Side-chain swaps in a minibinder against a Pelagibacterales flavoprotein domain

The target is the CO dehydrogenase flavoprotein C-terminal domain-containing protein from Pelagibacterales bacterium.

Target sequence, possibly a single domain of the protein: MFETSLKSGEIIEAIEFEIPQKSNYQKLPNPASRYAVVGVYVAKYKRGVNVAVTGAKSCVYNAKDLAGALSKNFSSSAINNVKITSSGMNSDIHASANYRANMVKTFAQKAVDAC

Starting minibinder, 92 residues: GKIYRMKDHLVDKNGNEYDLELEFDPEKAKLIERKEDAEGALIMKLVGLQERGYDVDEVRDAVYEFAERLGEEGIDEDEVLAAIIIRLRKRQ

Predicted complex (target, then binder):
Amino acid sequence: MFETSLKSGEIIEAIEFEIPQKSNYQKLPNPASRYAVVGVYVAKYKRGVNVAVTGAKSCVYNAKDLAGALSKNFSSSAINNVKITSSGMNSDIHASANYRANMVKTFAQKAVDAC
Amino acid sequence: GKIYRMKDHLVDKNGNEYDLELEFDPEKAKLIERKEDAEGALIMKLVGLQERGYDVDEVRDAVYEFAERLGEEGIDEDEVLAAIIIRLRKRQ
């Protein structure tokens, strides 16, 4: 990943896969699409844990409260008390915002247990 | 070995134009042990781009299109998702 002075035609960003120590991806699939209704990827690195979420909000995001808790204690119980608000989450015929919020937490726990 | 590339066009929310280049090297893909996490690995890369303000929906669509085209050539699409290199270049 690079950050340099800008010139026409120069590479500004390059993003490659970083190999985690542990990872797992849990999803509620959409039968008509490659895009999950909700998907949660938990990745543990030497420096800490990231929790990448798709489908719950309009854009992908790092669930920082989940990531922080799991960085301190990499176990599904470490996030039992983390609150995931439905505010800002998608609501459509596939799943309500409340359902998506519940799935983000549940799938993070399942992903940790599957590591 | 053969390296596969696909180019596309990206406009960010501020109107800046970038050339998107997707690269897949099958030799690098052999280093990845967990193909079932391939979509998750892609989502992690997209989170990185989203945090920098890029339009990740267009990038994600382009990656899936690239993976599908390579899949038609017999390449494992999960390897493409897992090992994809995403490059952005400023457009004149």

All structures and binding effects described here are predicted by computer, and none has been measured in a laboratory.

Step 1 applies p.Ile43Leu to the starting design, which serves as the template until a variant outranks it. Ile43, in the binder's second helix, rests against target Ala52, Thr54 and Val60. Predicted affinity is essentially unchanged, and the swap is not kept. Leucine covers the same residues and adds target Val53, while binder Glu39 loses its hydrogen bond to target Tyr25. This largely nonpolar patch seems to accept either aliphatic shape.

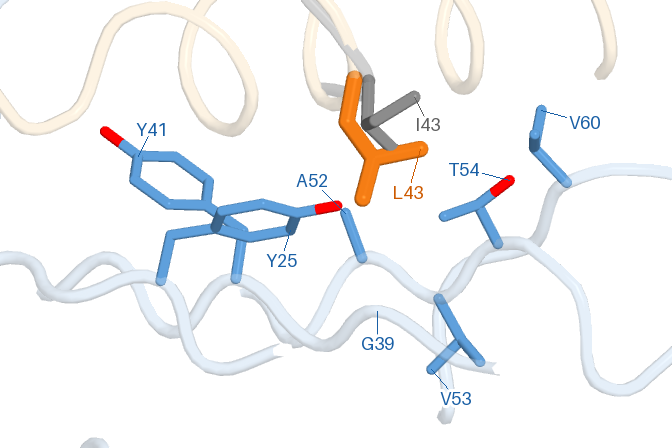
The p.Ile43Leu swap, with the old side chain in gray, the new one in orange and target residues, including Ala52, Val53, Thr54 and Val60, in blue. Here and below, any dashes link polar atoms that lie close in one sampled model; a bond that most other predictions lack is treated as absent in the text.

Step 2 is p.Glu68Asp in the binder's third helix, where the glutamate only grazes target Arg34. The variant ranks level with the template, which stays. Aspartate forms a salt bridge with that arginine, but an ion pair competing with water may bring little net gain.

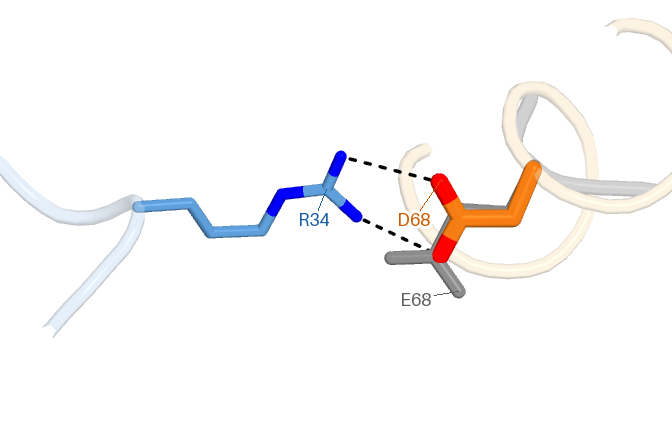
Binder p.Glu68Asp beside target Arg34.

Step 3 combines p.Glu39Leu and p.Leu46Pro in the second helix. Binder Glu39 lies against target Tyr25, hydrogen-bonds to it and forms a salt bridge with target Lys27, while binder Leu46 just brushes target Val60. The variant is expected to be a far weaker binder and is dropped. No reliable bound arrangement emerges, so there are no new contacts to read. Leucine cannot make the glutamate's polar bonds, and proline tends to break a helix; either or both could be responsible.

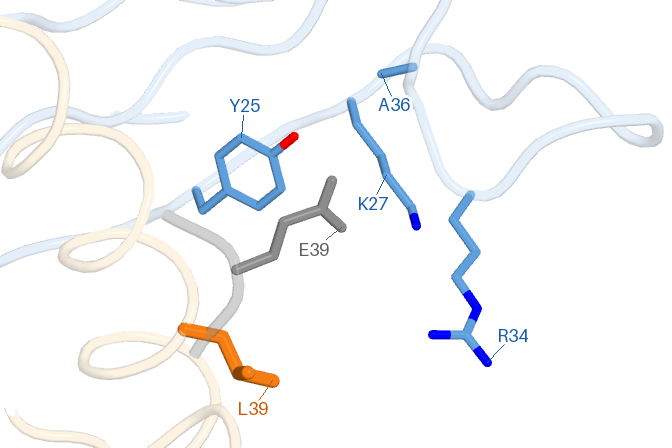
The site of p.Glu39Leu, with target Tyr25, Lys27, Arg34 and Ala36.

Step 4 tries p.Leu46Phe, replacing the same leucine at the edge of target Val60. Predicted affinity decreases, so leucine stays. The ring makes no more contact with that valine than leucine does. Binder Ile43 trades target Val60 for Tyr25, and binder Arg60 and Asp61 lose their hydrogen bonds to target Thr54 and Tyr35, respectively. A rigid, bulky ring here probably disturbs how the neighboring side chains sit.

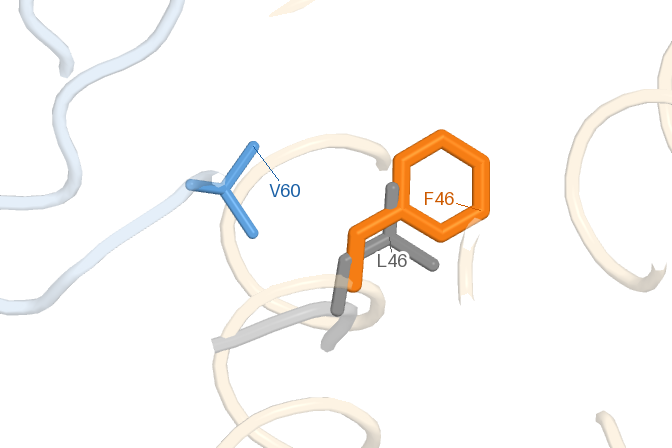
Binder p.Leu46Phe near target Val60.

Step 5 makes p.Arg87Leu in the binder's third strand, where the arginine leans on target Ala14. The ranking hardly moves, and the template is retained. Leucine meets the same alanine, which suggests that this contact needs only a stretch of hydrocarbon and not the positive charge.

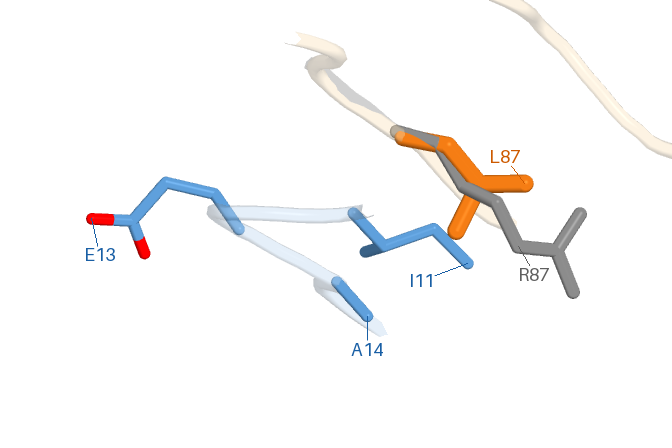
The p.Arg87Leu swap alongside target Ile11, Glu13 and Ala14.

Step 6 is p.Leu31Glu in the first helix, at a leucine in marginal contact with target Ile19. Predicted affinity stays about the same, and the swap is set aside. Glutamate finds no lasting partner on the target. The position appears too peripheral for the change from nonpolar to charged to matter.

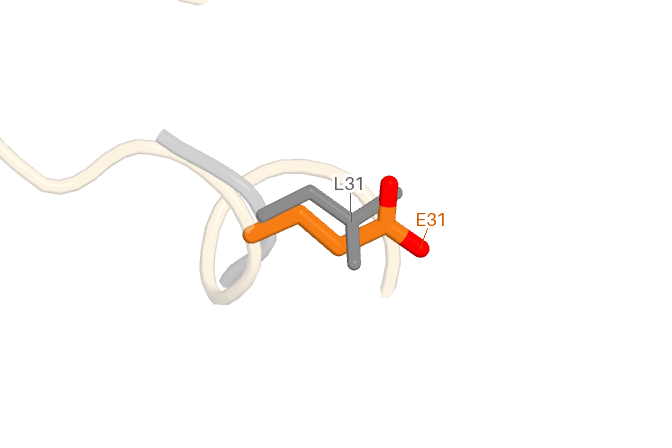
Binder p.Leu31Glu, with no target residue near enough to draw.

Step 7 introduces p.Met44Tyr in the second helix, where methionine lies across target Tyr41, Asn50 and Ala52. The variant ranks about even with the template and does not replace it. Tyrosine keeps those neighbors, reaches target Tyr45 and hydrogen-bonds to target Arg47 and Asn50. Meanwhile, target Phe17 exchanges binder Ala41 for Lys28 and Ala83 as partners. There seems to be room for a ring, although its new hydrogen bonds may merely replace bonds to water.

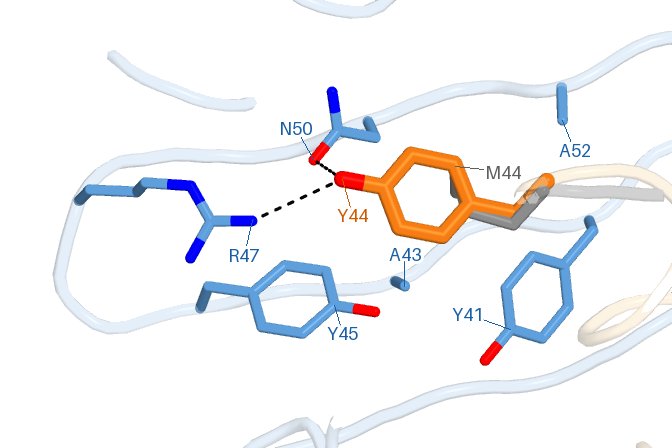
The p.Met44Tyr swap among target Tyr41, Tyr45, Arg47, Asn50 and Ala52.

Step 8 pairs p.Arg34Gln with p.Arg52Met. Binder Arg34, in a loop, skims target Ser23 and Asn24. Binder Arg52, in the second helix, touches target Met1 and forms a salt bridge with target Glu13. Predicted affinity is little changed, and neither swap is carried forward. The glutamine hydrogen-bonds to target Ser23, and the methionine settles on target Ile15. The salt bridge may be dispensable, or the new contacts may offset its loss.

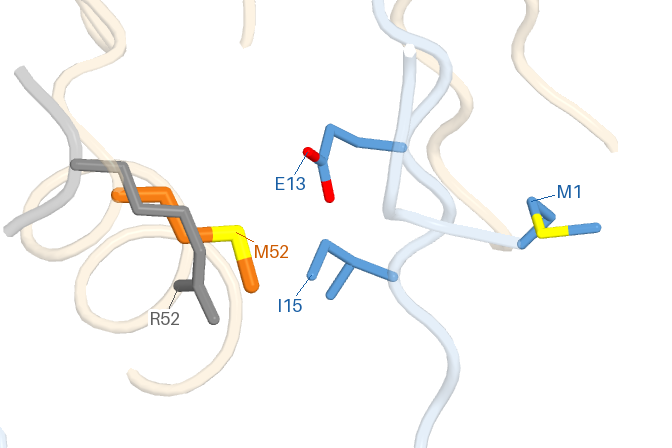
Binder p.Arg52Met with target Met1, Glu13 and Ile15.

Step 9 makes p.Leu46Met at the second-helix leucine that only just reaches target Val60. The variant is expected to bind about as well as the template, which stands. Methionine makes fuller contact with the valine. Its flexible chain probably adapts where the phenylalanine ring of step 4 cannot, though the closer fit brings no evident benefit.

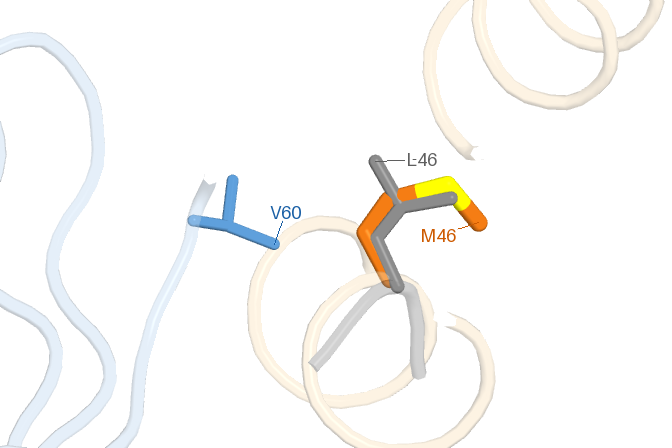
The p.Leu46Met swap next to target Val60.

Step 10 combines p.Arg34Tyr and p.Ile86Tyr. The loop arginine lightly touches target Ser23 and Asn24, and binder Ile86, in the third strand, shares a backbone hydrogen bond with target Ile15. The pair ranks worse and is discarded. Binder Tyr34 lies against target Phe17 and Ile19, while binder Tyr86 keeps the backbone bond and also presses on target Ile15. Binder Lys45 loses target Ile15 and Glu16, and binder Arg87 loses target Ala14. The rings may displace useful packing, but their effects cannot be separated.

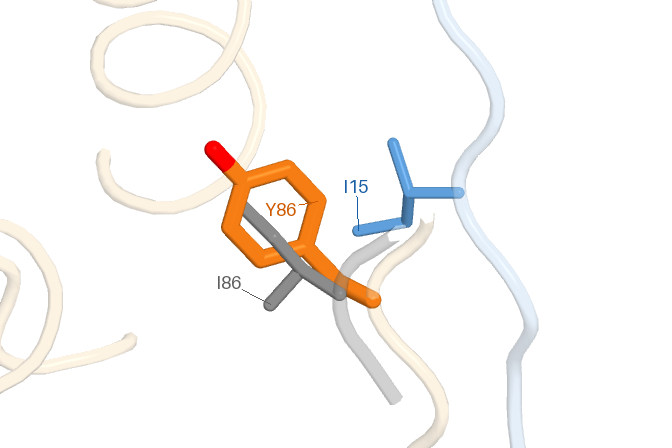
Binder p.Ile86Tyr beside target Ile15.

Step 11 joins p.Ile43Leu to p.Arg52Pro, both in the second helix. The isoleucine sits on target Ala52, Thr54 and Val60, and the arginine engages target Met1 and Glu13. Predicted affinity is much lower, so the template holds. The binder shifts on the target: its Leu43 now meets target Tyr25, Thr54 and Val60, and its Pro52 has no stable contact. Binder Leu49 also moves from target Ile15 to Ile12. Since p.Ile43Leu alone is neutral and methionine is tolerated at position 52 in step 8, distortion of the helix by proline is the likelier cause.

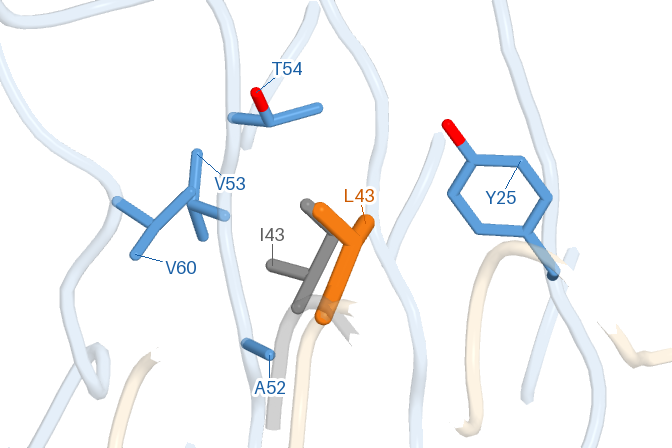
The p.Ile43Leu swap with target Tyr25, Ala52, Val53, Thr54 and Val60.

Step 12 tests p.Tyr18Phe with p.Leu88Met. Binder Tyr18, in the second strand, has no persistent target contact, and binder Leu88, in the third, pairs through its backbone with target Glu13. The ranking is about the same, and both swaps are left behind. Phenylalanine likewise stays off the target, and methionine preserves the backbone bond. A neutral result is plausible for conservative changes that leave the strand pairing intact.

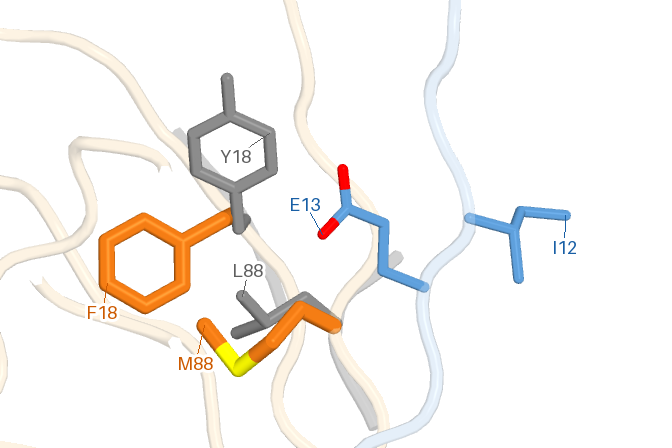
Binder p.Leu88Met and p.Tyr18Phe with target Ile12 and Glu13.

Step 13 tests p.Val11Thr with p.Leu88Ile. Binder Val11, in the first strand, has no persistent target contact, and binder Leu88 has its backbone bond to target Glu13. Predicted affinity increases, and the variant becomes the template with both swaps. Binder Thr11 remains off the interface. Binder Ile88 makes backbone hydrogen bonds with target Ile12 and Glu13 and rests against the latter. Binder Arg52 also closes on target Glu13, and binder Gln92 gains a backbone hydrogen bond to target Ser8, although binder Ala41 leaves target Phe17. Isoleucine branches at its beta carbon and favors extended strands, so it may steady the pairing between the chains. Neither swap is tested alone, however, and the threonine could contribute through the fold.

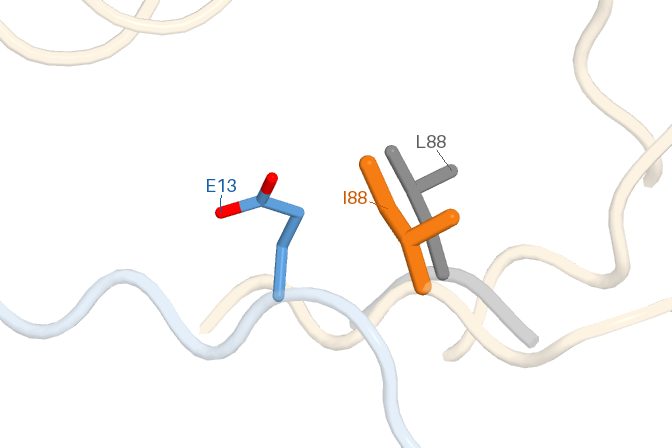
The p.Leu88Ile swap beside target Glu13.

Step 14 applies p.Ile43Arg to the new template, whose isoleucine still covers target Ala52, Thr54 and Val60. The variant ranks far worse and is rejected. Arginine retains target Thr54 and Val60 but loses Ala52. The third helix also loosens, with binder Arg60 giving up its hydrogen bond to target Thr54, and binder Asp61 and Tyr64 losing target Tyr35. Burying a long, charged side chain on a patch suited to isoleucine or leucine is probably costly, and it may also repel binder Arg60.

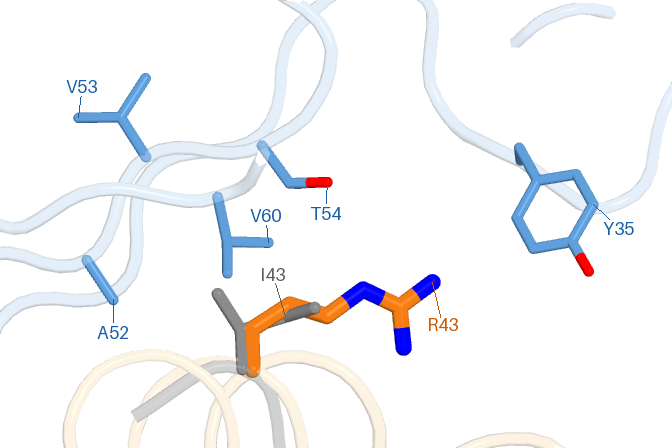
Binder p.Ile43Arg among target Tyr35, Ala52, Val53, Thr54 and Val60.

Step 15 is p.Lys45Ala in the second helix, where lysine stretches over target Ile15 and Phe17. Predicted affinity decreases sharply, so lysine is kept. Alanine reaches only the phenylalanine. Farther away, binder Ile32 loses target Phe17, and binder Arg89 and Lys90 lose contacts with target Glu10 and Gly9, respectively. A new salt bridge between binder Lys28 and target Glu16 does not make up the difference. The lysine's long hydrocarbon stem likely serves as packing that a methyl group cannot replace.

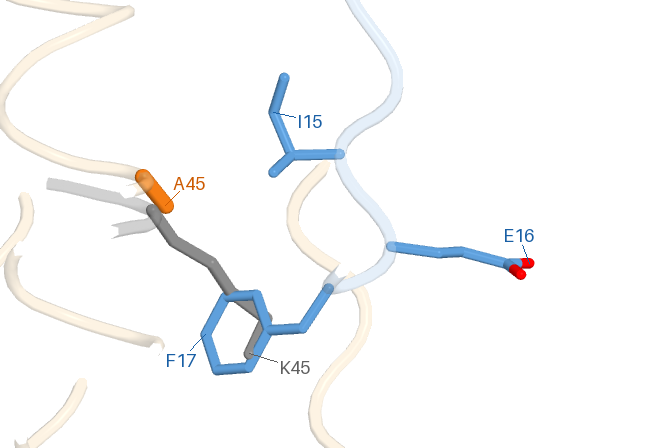
The p.Lys45Ala swap with target Ile15, Glu16 and Phe17.

Step 16 brings together p.Val47Trp and p.Arg52Lys in the second helix. The valine nestles among target Ala52, Val60, Tyr61 and Asn62, and the arginine lies against target Glu13 in a salt bridge. This variant is expected to be a much weaker binder and is not adopted. Lysine reproduces the arginine's contacts. Tryptophan loses target Ala52 while keeping the other neighbors, and binder Ile43 trades target Val60 for Tyr25. Crowding by the large indole is the more plausible cause, though the paired swaps leave this uncertain.

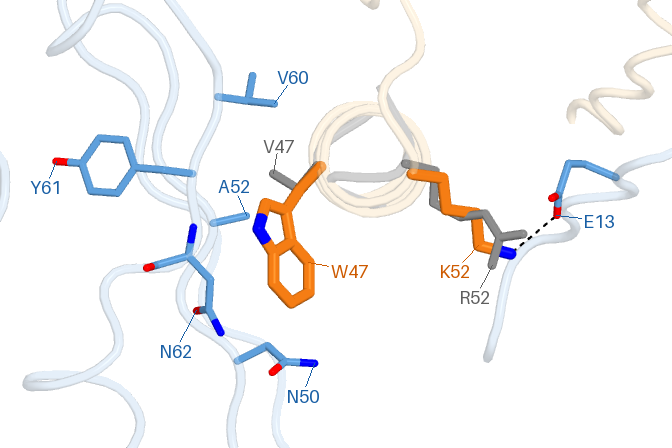
Binder p.Val47Trp and p.Arg52Lys with target Glu13, Ala52, Val60, Tyr61 and Asn62.

Step 17 makes p.Ile85Met and p.Arg89Gly in the third strand. The isoleucine touches target Glu16, while the arginine runs along target Gly9, Glu10 and Ile11 and hydrogen-bonds to the Gly9 backbone. Predicted affinity is lower, and the template remains. Methionine keeps the Glu16 contact, but glycine has only a faint one with target Ile11. Binder Ile88 loses its backbone bond to target Ile12, and binder Asp19 comes near the like charge of target Glu10. Glycine may fray the strand by removing a side chain and adding flexibility, although a role for methionine is not excluded.

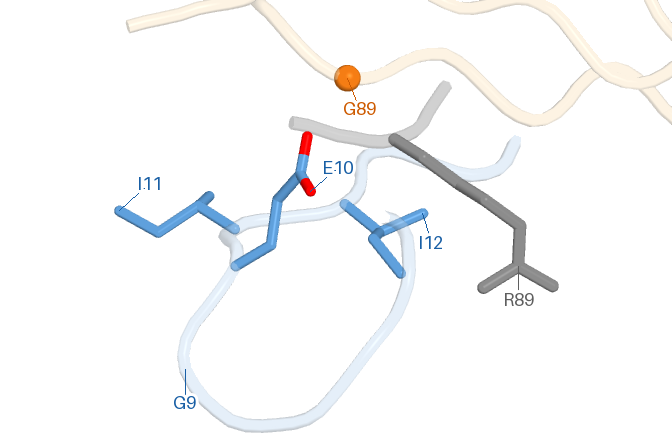
The p.Arg89Gly swap alongside target Gly9, Glu10, Ile11 and Ile12.

Step 18 is p.Ala41Met in the second helix, where alanine scarcely reaches target Tyr41. The variant ranks better and takes over as the template. Methionine spans target Phe17 and Tyr41. Nearby, binder Asp37 settles against target Tyr25 and gives up its contacts with target Ser23 and Tyr41. The flexible, sulfur-containing chain probably fills space between the aromatic rings that alanine leaves empty.

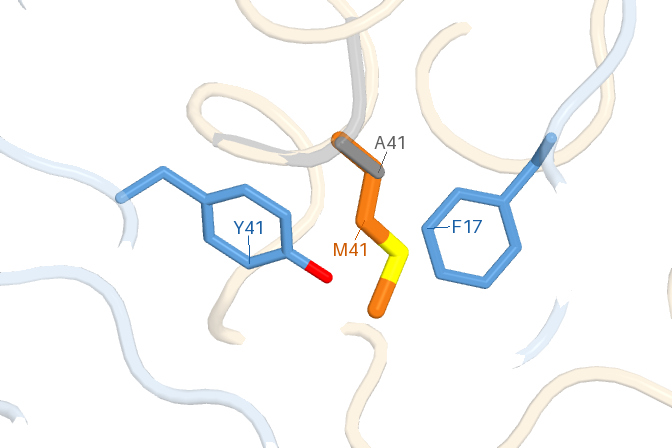
Binder p.Ala41Met with target Phe17 and Tyr41.

Step 19 tries p.Arg91Asn in the binder's C-terminal loop, where arginine has no regular partner on the target. Predicted affinity is much the same, and the swap is not retained. Asparagine brushes target Gly9 and Glu10, while binder Arg89 no longer lies against that glycine. Such light contacts near a chain end probably count for little.

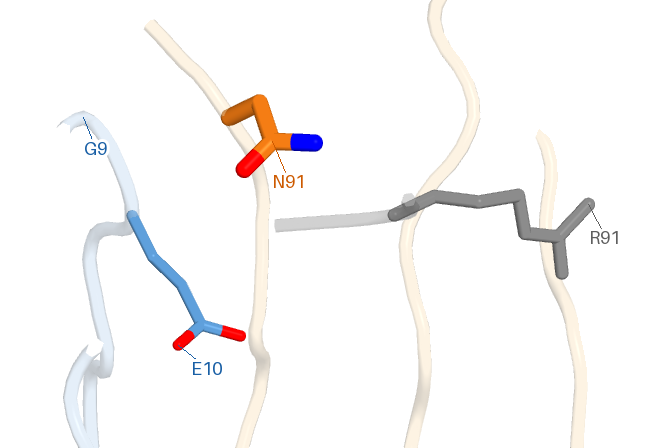
The p.Arg91Asn swap near target Gly9 and Glu10, with the old binder laid onto the new pose.

The best design overall is the template from step 18, carrying p.Val11Thr, p.Ala41Met and p.Leu88Ile. It ranks far better than the starting design, and its interface is predicted with confidence.

Final sequence: GKIYRMKDHLTDKNGNEYDLELEFDPEKAKLIERKEDAEGMLIMKLVGLQERGYDVDEVRDAVYEFAERLGEEGIDEDEVLAAIIIRIRKRQ

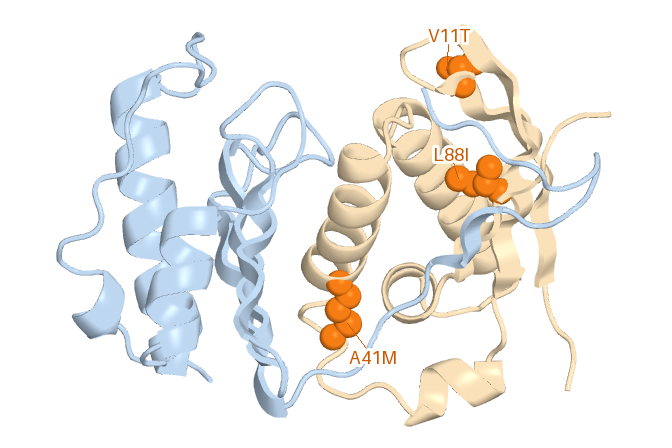
The whole final complex, with the target in pale blue, the binder in pale orange and the side chains that differ from the start as orange spheres.

Against this target, the predictions favor a helix with well-fitted nonpolar contacts beside a strand that pairs with the target's backbone. On the helix, they favor isoleucine or leucine at binder position 43 and probably a compact residue such as valine at 47, both facing target Ala52 and Val60. Methionine at 41 bridges target Phe17 and Tyr41, and a long side chain such as lysine at 45 covers target Ile15 and Phe17. Binder position 44 accepts methionine or tyrosine, and 46 accepts leucine or methionine.

Along the strand, the favored design has backbone bonds from binder Ile86 and Ile88 to target Ile12, Glu13 and Ile15, with binder Arg89 extending over target Gly9 to Ile11. The preference for Ile88 is seen only together with binder Thr11. Polar contacts border the interface, from binder Glu39 to target Tyr25 and Lys27, and from binder Arg60 and Asp61 to target Thr54 and Tyr35. These look worth preserving, though none is tested alone.

The predictions disfavor arginine at binder position 43, alanine at 45 and phenylalanine at 46. With less certainty, because the swaps come in pairs, they also argue against proline in the second helix, tryptophan at 47, glycine at 89 and tyrosines at 34 and 86 together. Extra polar contacts at the rim bring little predicted gain compared with filling a nonpolar gap while leaving the strand pairing undisturbed.